# An antibody Fv against an ATP synthase delta/epsilon domain

The surface this Fv covers is a patch of beta strands and adjoining loops, where hydrophobic side chains lie among lysines and aspartates. It belongs to an ATP synthase F1 complex delta/epsilon subunit N-terminal domain-containing protein from unclassified Candidatus Rokubacteria.

Target: MTGIFKVSIFDQGRKLYDAVASQVTLPGVEGELAVLDFHGPMISLLKAGRISVDGKYLPIRQGVALVDRNELLVLVER

Starting Fv: VH: EVKLLESGGGLVQPGGSQKLSCAASGFTFSDYAMSWVRQAPGKGLEWIGEIQASGSVRNYTPSLKDKFIISRDNAKNTLYLQMSKVRSEDTALYYCARTFKFSPDYWGQGTTLTVSS VL: DIVMTQAAFSNPVTLGTSASISCRSSKSLDDPDSGLALYWYLQKPGQSPQLLIYQVSKRASGVPDRFSSSGSGTDFTLRISRVEAEDVGVYYCAQGSFDSITFGGGTKLEIK

Predicted starting complex, target first:
């Protein structure tokens, strides 16, 4: 049973997603990252690839992900 | 034990306005996107739109976006649907639904709006 | 802008046998750049809809394993093995994206 955490995804000032999710996968520059509930704090640069939010894909060209206090913030360029 | 209870339906004249409410309990309302879905008599389901957790993101079926306004009050655990300039084709059962993993996973019982001619 | 197409009625089925319900989308749901997925709902007579299947093939909590779903591209199928009287109702497919949900017209399952 996977817990949930808050997720916000922005594309150049427009919010694309604002709700809970149980798993997010990010195309980090050093490799694919999976974020679940209670993930430790991090900042990660994102390369071209796809974000997955609970199995739904969002293609991006680059971005930044921040995790803090059971919340994920993602800033992307599409 | 997710519970959603719609209210505010009833009889409305064409051209009128109506506001529907949905009271939520059994989950952290402010964490979830919420949807309105309607069903005309004898017809299928039609998604009206959604409002995401903070209320800053709203999405609508394109043909309905200028007619309906979805809002939420997270302090009162309540979802709203404001309808304007209603027409006879807006007669339907209106459902409130919680959205998780991009789908309505829990639904209320619905409230009926009847637009008399 | 995506249309989901279903026949209005299934062939009547005998209790205990299998039924299939088809759904076709106007746009491929396998497009890795669009992030589309397919869902199935059951609306029993006089009841609110209930989620059966999410993300093409995953059963929602409490849904019996005699319900299964498969498909790709534009063609999807819900299969019900060992149909029971409680399975009577209208089955809706739906697609979901980051900003929209679209339902099919519904397929009524009949027992005979």
């Amino acid at each position: 049973m996977t817990g949930i955490f808050k997720v916000s995804i922005f594309d150049q000032g427009r919010k694309l997603y604002d709700a809970v999710a149980s798993q997010v996968t990010l195309p980090g520059v050093e490799g694919e990252l999976a974020v679940l509930d209670f993930h430790g704090p991090m900042i990660s640069l994102l390369k071209a690839g796809r974000i997955s939010v609970d199995g739904k894909y969002l293609p991006i060209r680059q971005g930044v992900a921040l995790v803090d206090r059971n919340e994920l913030l993602v800033l992307v360029e599409r | 034990e997710v519970k959603l209870l719609e209210s505010g339906g009833g009889l409305v004249q064409p051209g009128g306005s109506q506001k529907l409410s949905c009271a939520a309990s059994g989950f952290t309302f402010s964490d979830y996107a919420m949807s309105w879905v309607r069903q005309a008599p004898g017809k299928g389901l039609e998604w009206i739109g959604e409002i995401q957790a903070s209320g800053s993101v709203r999405n609508y079926t394109p043909s309905l976006k200028d007619k309906f306004i979805i809002s939420r009050d997270n302090a009162k655990n309540t979802l709203y649907l404001q309808m304007s300039k209603v027409r006879s084709e807006d007669t339907a059962l209106y459902y409130c639904a919680r959205t998780f993993k991009f789908s309505p996973d829990y639904w209320g019982q619905g409230t009926t709006l009847t637009v008399s001619s | 802008d995506i249309v989901m197409t279903q026949a209005a009625f299934s062939n009547p089925v005998t209790l205990g046998t299998s039924a299939s319900i088809s759904c076709r989308s106007s746009k491929s749901l396998d497009d890795p750049d669009s992030g589309l997925a397919l869902y199935w709902y059951l609306q029993k007579p006089g009841q609110s809809p209930q989620l059966l299947i999410y993300q093409v093939s995953k059963r929602a909590s409490g849904v019996p394993d005699r319900f299964s779903s498969s498909g790709s591209g534009t063609d999807f199928t819900l299969r019900i093995s060992r149909v029971e009287a409680e399975d009577v109702g209208v089955y809706y497919c739906a697609q979901g994206s980051f900003d929209s949900i679209t339902f099919g017209g519904g397929t009524k399952l009949e027992i005979k």

All structures and effects here come from computational prediction, and none is measured. Numbering runs sequentially along each chain and follows no antibody scheme.

In the starting model, the heavy chain lies along the target strand from Lys15 to Val20, making backbone hydrogen bonds to Asp18 and Val20. CDR-H3 and the light chain share the target's turn from Val53 to Lys56.

## Aromatic side chains at the interface

The first mutant carries heavy-chain Y32F in CDR-H1, and its binding is likely to be comparable to that of the starting design. Either ring rests against target Val20, which suggests that the tyrosine hydroxyl contributes little. Tyr32 stays.

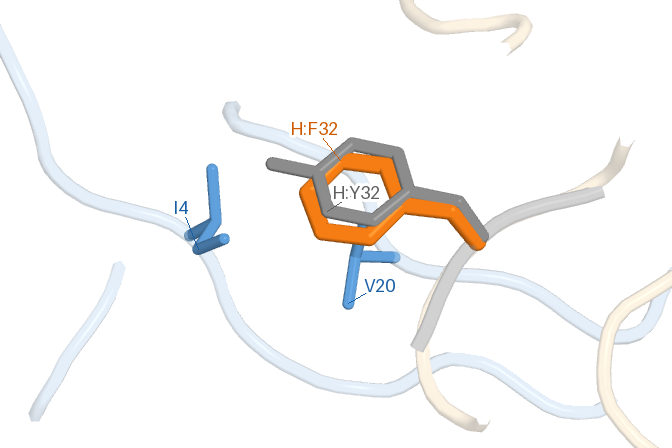
Heavy-chain Y32F beside target Ile4 and Val20, with the old side chain gray, the new one orange and target residues blue. These views use one predicted model apiece and draw its polar contacts as dashes; the text follows the consensus of the predictions, so the two can differ.

With light-chain F98D in place, predicted binding stays level. In CDR-L3, Phe98 lies against target Tyr17, Val53, Lys56 and Leu58, whereas the aspartate offers only a hydrogen bond from its backbone to Lys56. The contacts don't explain why losing so much packing costs so little. The phenylalanine is retained.

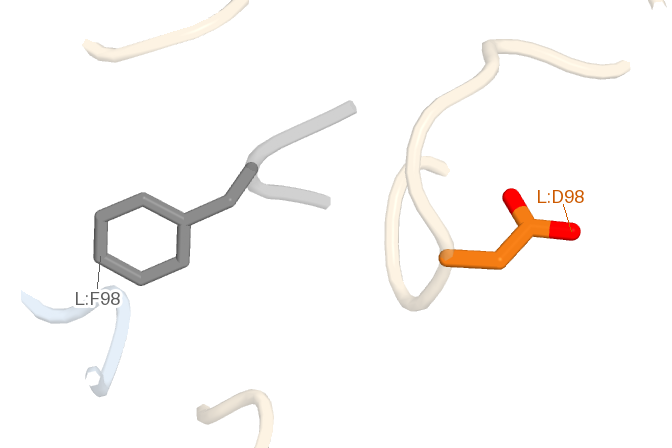
Light-chain F98D, with the old binder laid onto the new pose and no target residue near enough to draw.

Introducing heavy-chain F100T into CDR-H3 lowers the predicted affinity. Phe100 covers target Ile4 and Val20, while threonine loses both and touches target Met1 instead. A small, partly polar side chain probably cannot shield this aliphatic patch from water as the ring does, so Phe100 remains.

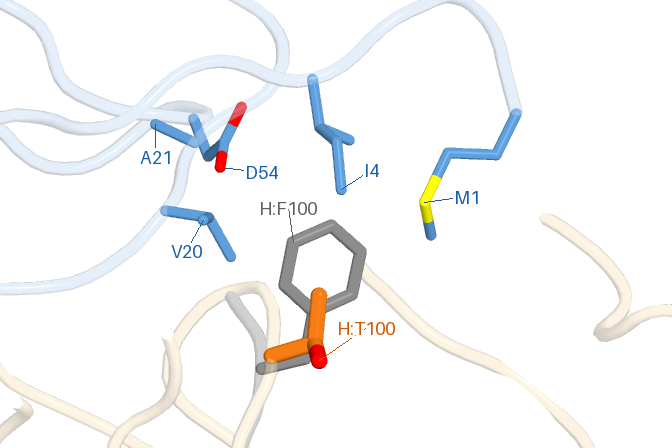
Heavy-chain F100T with target Met1, Ile4, Val20, Ala21 and Asp54.

## CDR-H3 and CDR-H2 across the target face

The heavy-chain K101R mutant's predicted affinity rises above that of the starting design. Both lysine and arginine lie against target Asp54, so no new contact accounts for the gain. Arginine's longer reach and broader spread of positive charge may complement this acidic turn better, although no salt bridge is modelled. This becomes the best design so far, and Arg101 is carried forward.

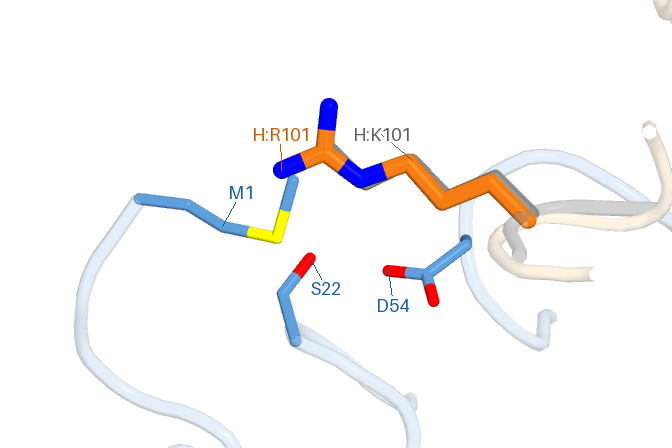
Heavy-chain K101R with target Met1, Ser22 and Asp54.

Heavy-chain V57D, in CDR-H2, leaves the modelled interaction undisturbed relative to the best design so far. Aspartate leans on target Lys15 as valine does, and heavy-chain Ala53 picks up contact with target Ala19. An acid beside a lysine looks attractive, but the pair forms no salt bridge here. Val57 is kept.

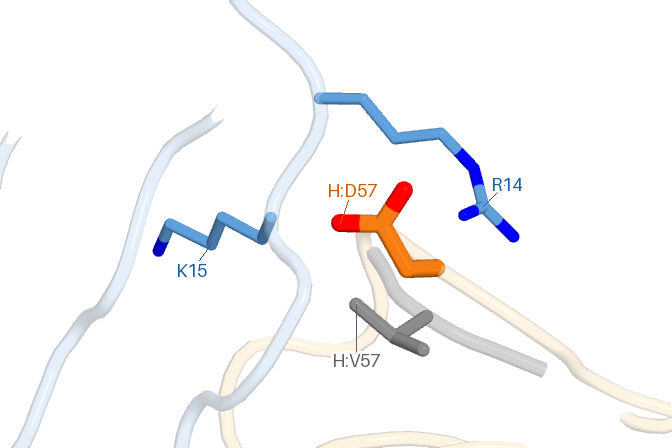
Heavy-chain V57D near target Arg14 and Lys15.

Heavy-chain R98K appears inconsequential for predicted binding. At the base of CDR-H3, neither residue holds a lasting contact with the target, and the substitution preserves the charge, so the interface probably sees little difference. Arg98 stays.

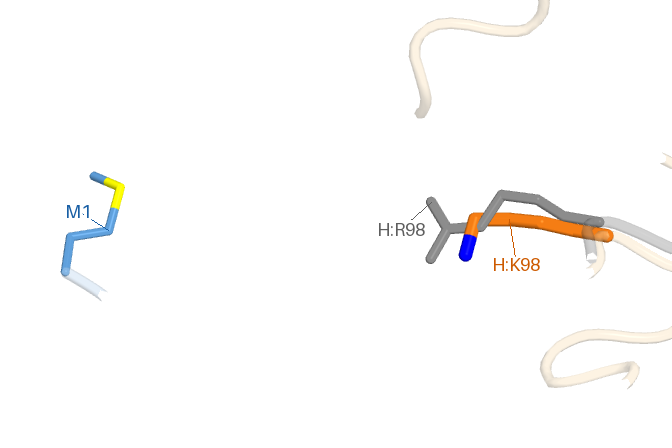
Heavy-chain R98K with target Met1.

If heavy-chain Q52R is made in CDR-H2, binding is expected to be comparable. Glutamine rests on target Asp18 and hydrogen bonds to its backbone. Arginine bonds to the backbone of target Leu16 instead and lies across Tyr17 and Asp18, while light-chain Phe98 loses touch with target Val53. Gains and losses may cancel, and the substitution is not adopted.

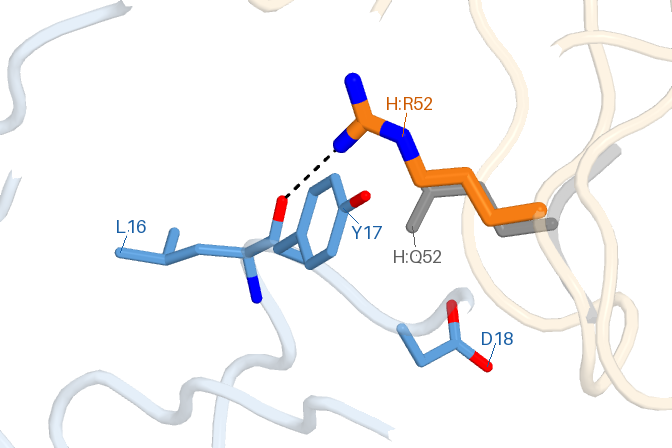
Heavy-chain Q52R alongside target Leu16, Tyr17 and Asp18.

## CDR-H1 and CDR-L1

With heavy-chain A33M in place, computed binding holds level. Alanine only grazes target Ala19, and the much longer methionine merely brushes Tyr17 and Ala19. The added bulk apparently finds no snug fit, so Ala33 remains.

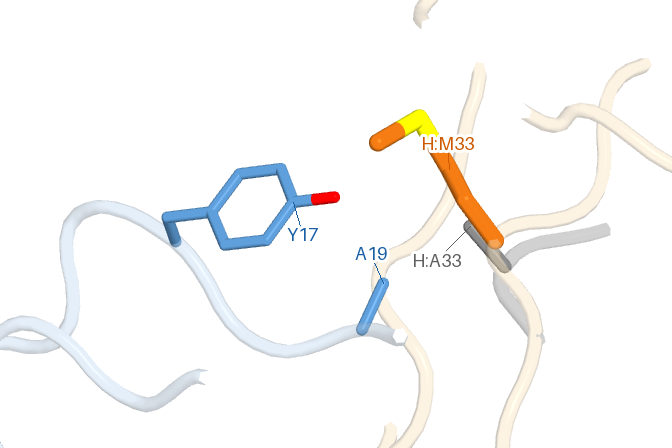
Heavy-chain A33M with target Tyr17 and Ala19.

Introducing heavy-chain Y32V keeps the predicted affinity about the same. The ring's packing against target Val20 gives way to glancing contact with Met1 and Val20, while heavy-chain Arg98 settles against target Met1. Together with Y32F, this suggests that the position needs neither the hydroxyl nor the ring. The best design so far is unchanged.

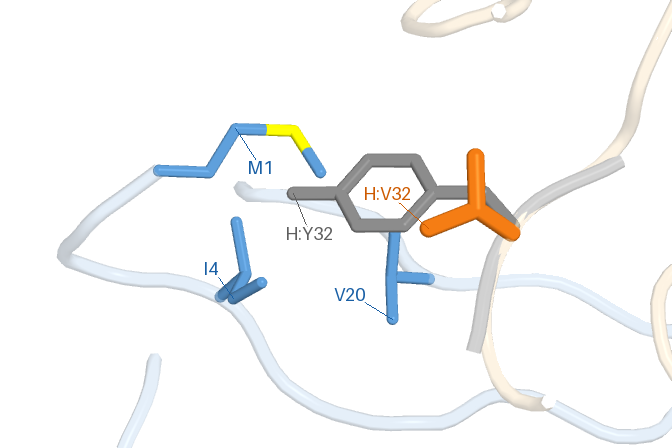
Heavy-chain Y32V with target Met1, Ile4 and Val20.

The light-chain S34K mutant's affinity is predicted to stay level with the best design so far. This CDR-L1 serine skims target Gly55, Lys56 and Tyr57, and the lysine makes a backbone-to-backbone hydrogen bond with Tyr57. That bond makes no use of the new charge, which may be why nothing is gained. Ser34 is retained.

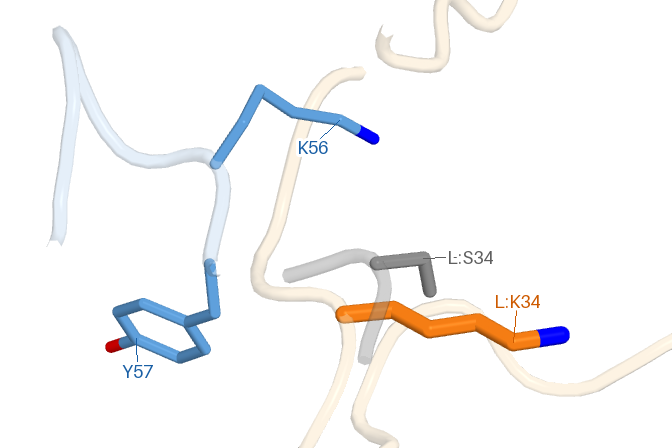
Light-chain S34K beside target Lys56 and Tyr57.

## The charged residues of CDR-H3

Due to heavy-chain D105I, the modelled interaction is undermined. Neither residue touches the target consistently, so direct contacts don't explain the loss. An aspartate at the base of CDR-H3 often helps set the loop's shape, and isoleucine might disturb that support. Asp105 stays.

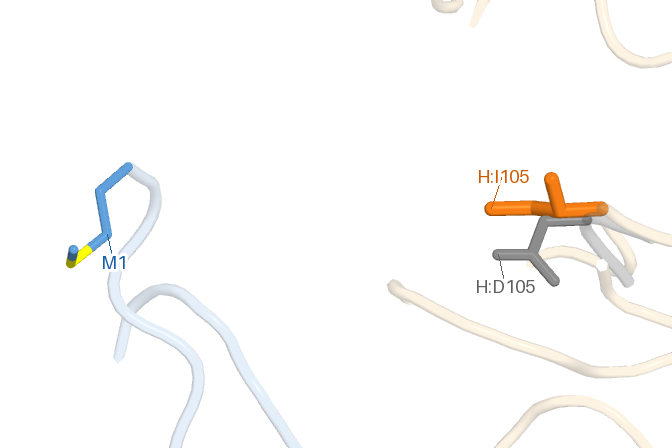
Heavy-chain D105I with target Met1.

Heavy-chain R101D appears severely detrimental to predicted binding. Where arginine lies against target Asp54, aspartate brings negative charge up to negative charge, and the backbone of light-chain Gly96 also loses its hydrogen bond to target Lys56. Repulsion is the likely cause, consistent with both lysine and arginine faring better here. Arg101 is kept.

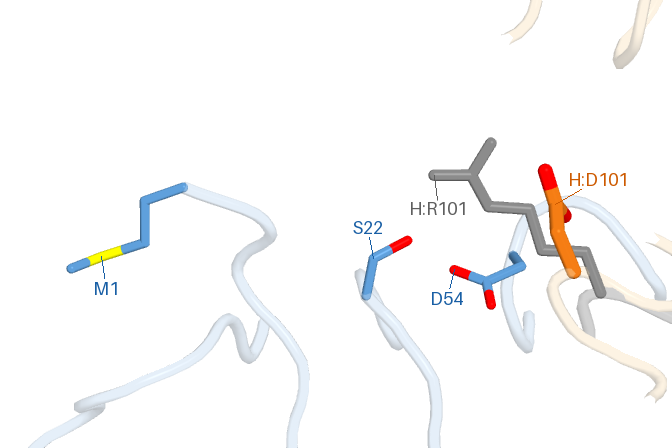
Heavy-chain R101D with target Met1, Ser22 and Asp54.

## Around target Tyr17 and Asp18

If heavy-chain Q52M is made, binding is predicted to be better. Methionine gives up glutamine's hydrogen bond to the backbone of target Asp18 and packs against both Tyr17 and Asp18. A flexible, nonpolar thioether is a good partner for an aromatic ring. Arginine also reaches Tyr17 without any benefit, so the gain may depend on covering it with an uncharged, hydrophobic group. Met52 joins Arg101 in the best design so far.

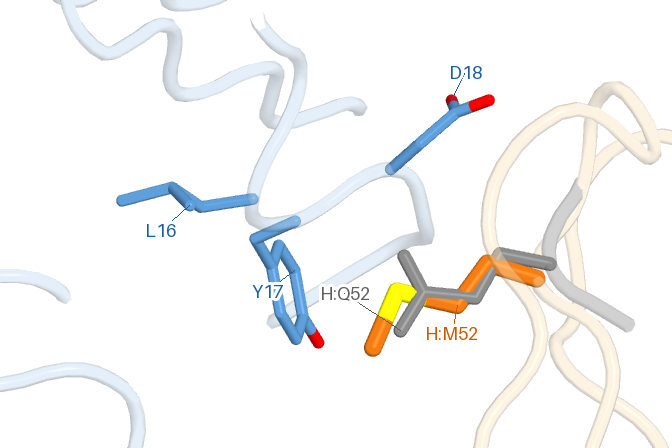
Heavy-chain Q52M alongside target Leu16, Tyr17 and Asp18.

With heavy-chain S56E in CDR-H2, predicted binding stays level. Serine makes only marginal contact with target Lys15 and Asp18. Glutamate packs against Lys15 and forms a salt bridge with it, but also approaches the negative Asp18, and the backbone of light-chain Ser34 loses a hydrogen bond to target Lys56. Attraction and repulsion plausibly offset each other, and Ser56 remains.

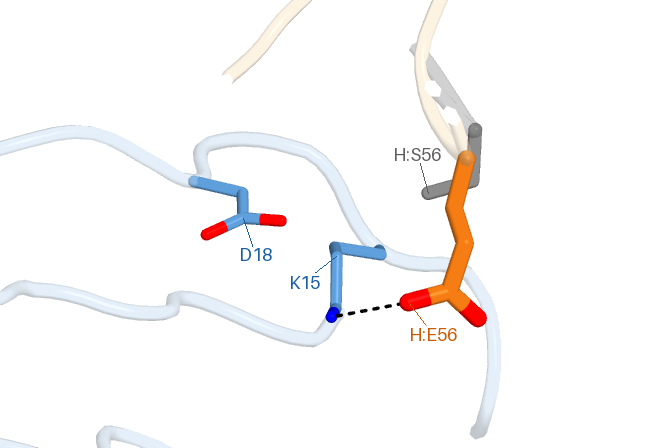
Heavy-chain S56E with target Lys15 and Asp18.

Introducing heavy-chain F102G into CDR-H3 raises the predicted affinity. The ring's packing against target Tyr17, Val53 and Lys56 is replaced by a hydrogen bond from the glycine backbone to Lys56. The light chain's contacts shift too: its Lys58 gains a hydrogen bond to target Gln23, and its Ser97 backbone bonds to target Lys56 in place of its Ser34 and Gly96 backbones.

Removing a bulky ring may let the loop and the light chain settle more comfortably around the target's turn, perhaps helped by the wider range of backbone angles open to glycine. Gly102 is carried forward with Met52 and Arg101.

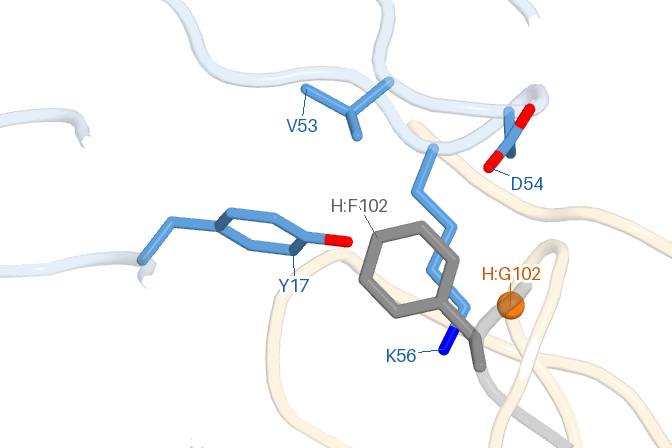
Heavy-chain F102G with target Tyr17, Val53, Asp54 and Lys56.

The heavy-chain M52N mutant's predicted affinity sinks below that of the best design so far. Asparagine touches target Asp18 and hydrogen bonds to it, but loses methionine's contact with Tyr17, and heavy-chain Val57 comes away from target Leu16. As the comparison with glutamine also suggests, a hydrogen bond here seems worth less than nonpolar coverage. Met52 stays.

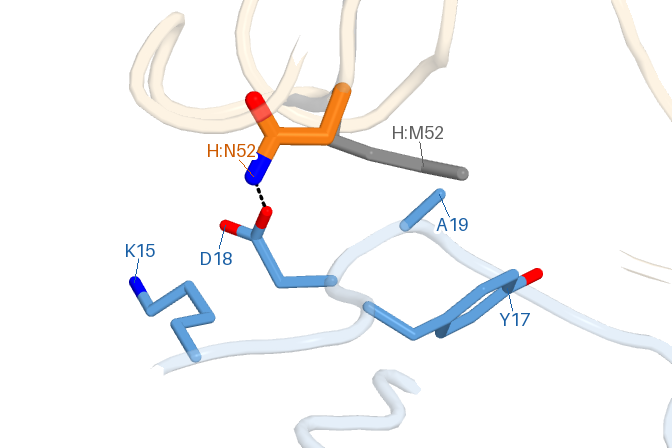
Heavy-chain M52N with target Lys15, Tyr17, Asp18 and Ala19.

## The whole interface

The best design overall combines heavy-chain Q52M, K101R and F102G with the original light chain. It is predicted to bind far better than the starting Fv, and its interface is modelled with confidence.

Final Fv: VH: EVKLLESGGGLVQPGGSQKLSCAASGFTFSDYAMSWVRQAPGKGLEWIGEIMASGSVRNYTPSLKDKFIISRDNAKNTLYLQMSKVRSEDTALYYCARTFRGSPDYWGQGTTLTVSS VL: DIVMTQAAFSNPVTLGTSASISCRSSKSLDDPDSGLALYWYLQKPGQSPQLLIYQVSKRASGVPDRFSSSGSGTDFTLRISRVEAEDVGVYYCAQGSFDSITFGGGTKLEIK

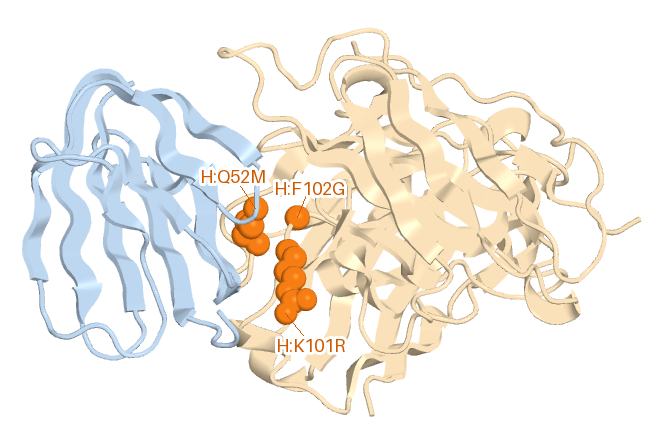
The whole final complex, with the target pale blue, the binder pale orange and the side chains that differ from the start as orange spheres.

The predictions favor a binder that covers the target's hydrophobic spots and respects its charges. On the heavy chain, that means a large hydrophobic residue such as phenylalanine at 100, over target Ile4, Val20 and Ala21, and a flexible nonpolar one such as methionine at 52, against target Tyr17. Position 101 favors a positive charge, preferably arginine, beside target Asp54. At 102, glycine is preferred to phenylalanine, with its backbone meeting target Lys56.

Heavy-chain Asp31, Ala53 and Ser54 supply polar contacts to target Lys6, Asp18 and Val20 in both the starting and final models, though no mutant tests them. Light-chain Phe98 packs broadly, yet it tolerates aspartate in the starting design, so extensive contact alone doesn't make a residue essential.

The predictions argue against an acid at heavy-chain 101 above all, then against short polar residues at heavy-chain 52 or 100 and isoleucine in place of heavy-chain Asp105. Adding acids near target Lys15 brings no predicted gain, possibly because target Asp18 lies so close by.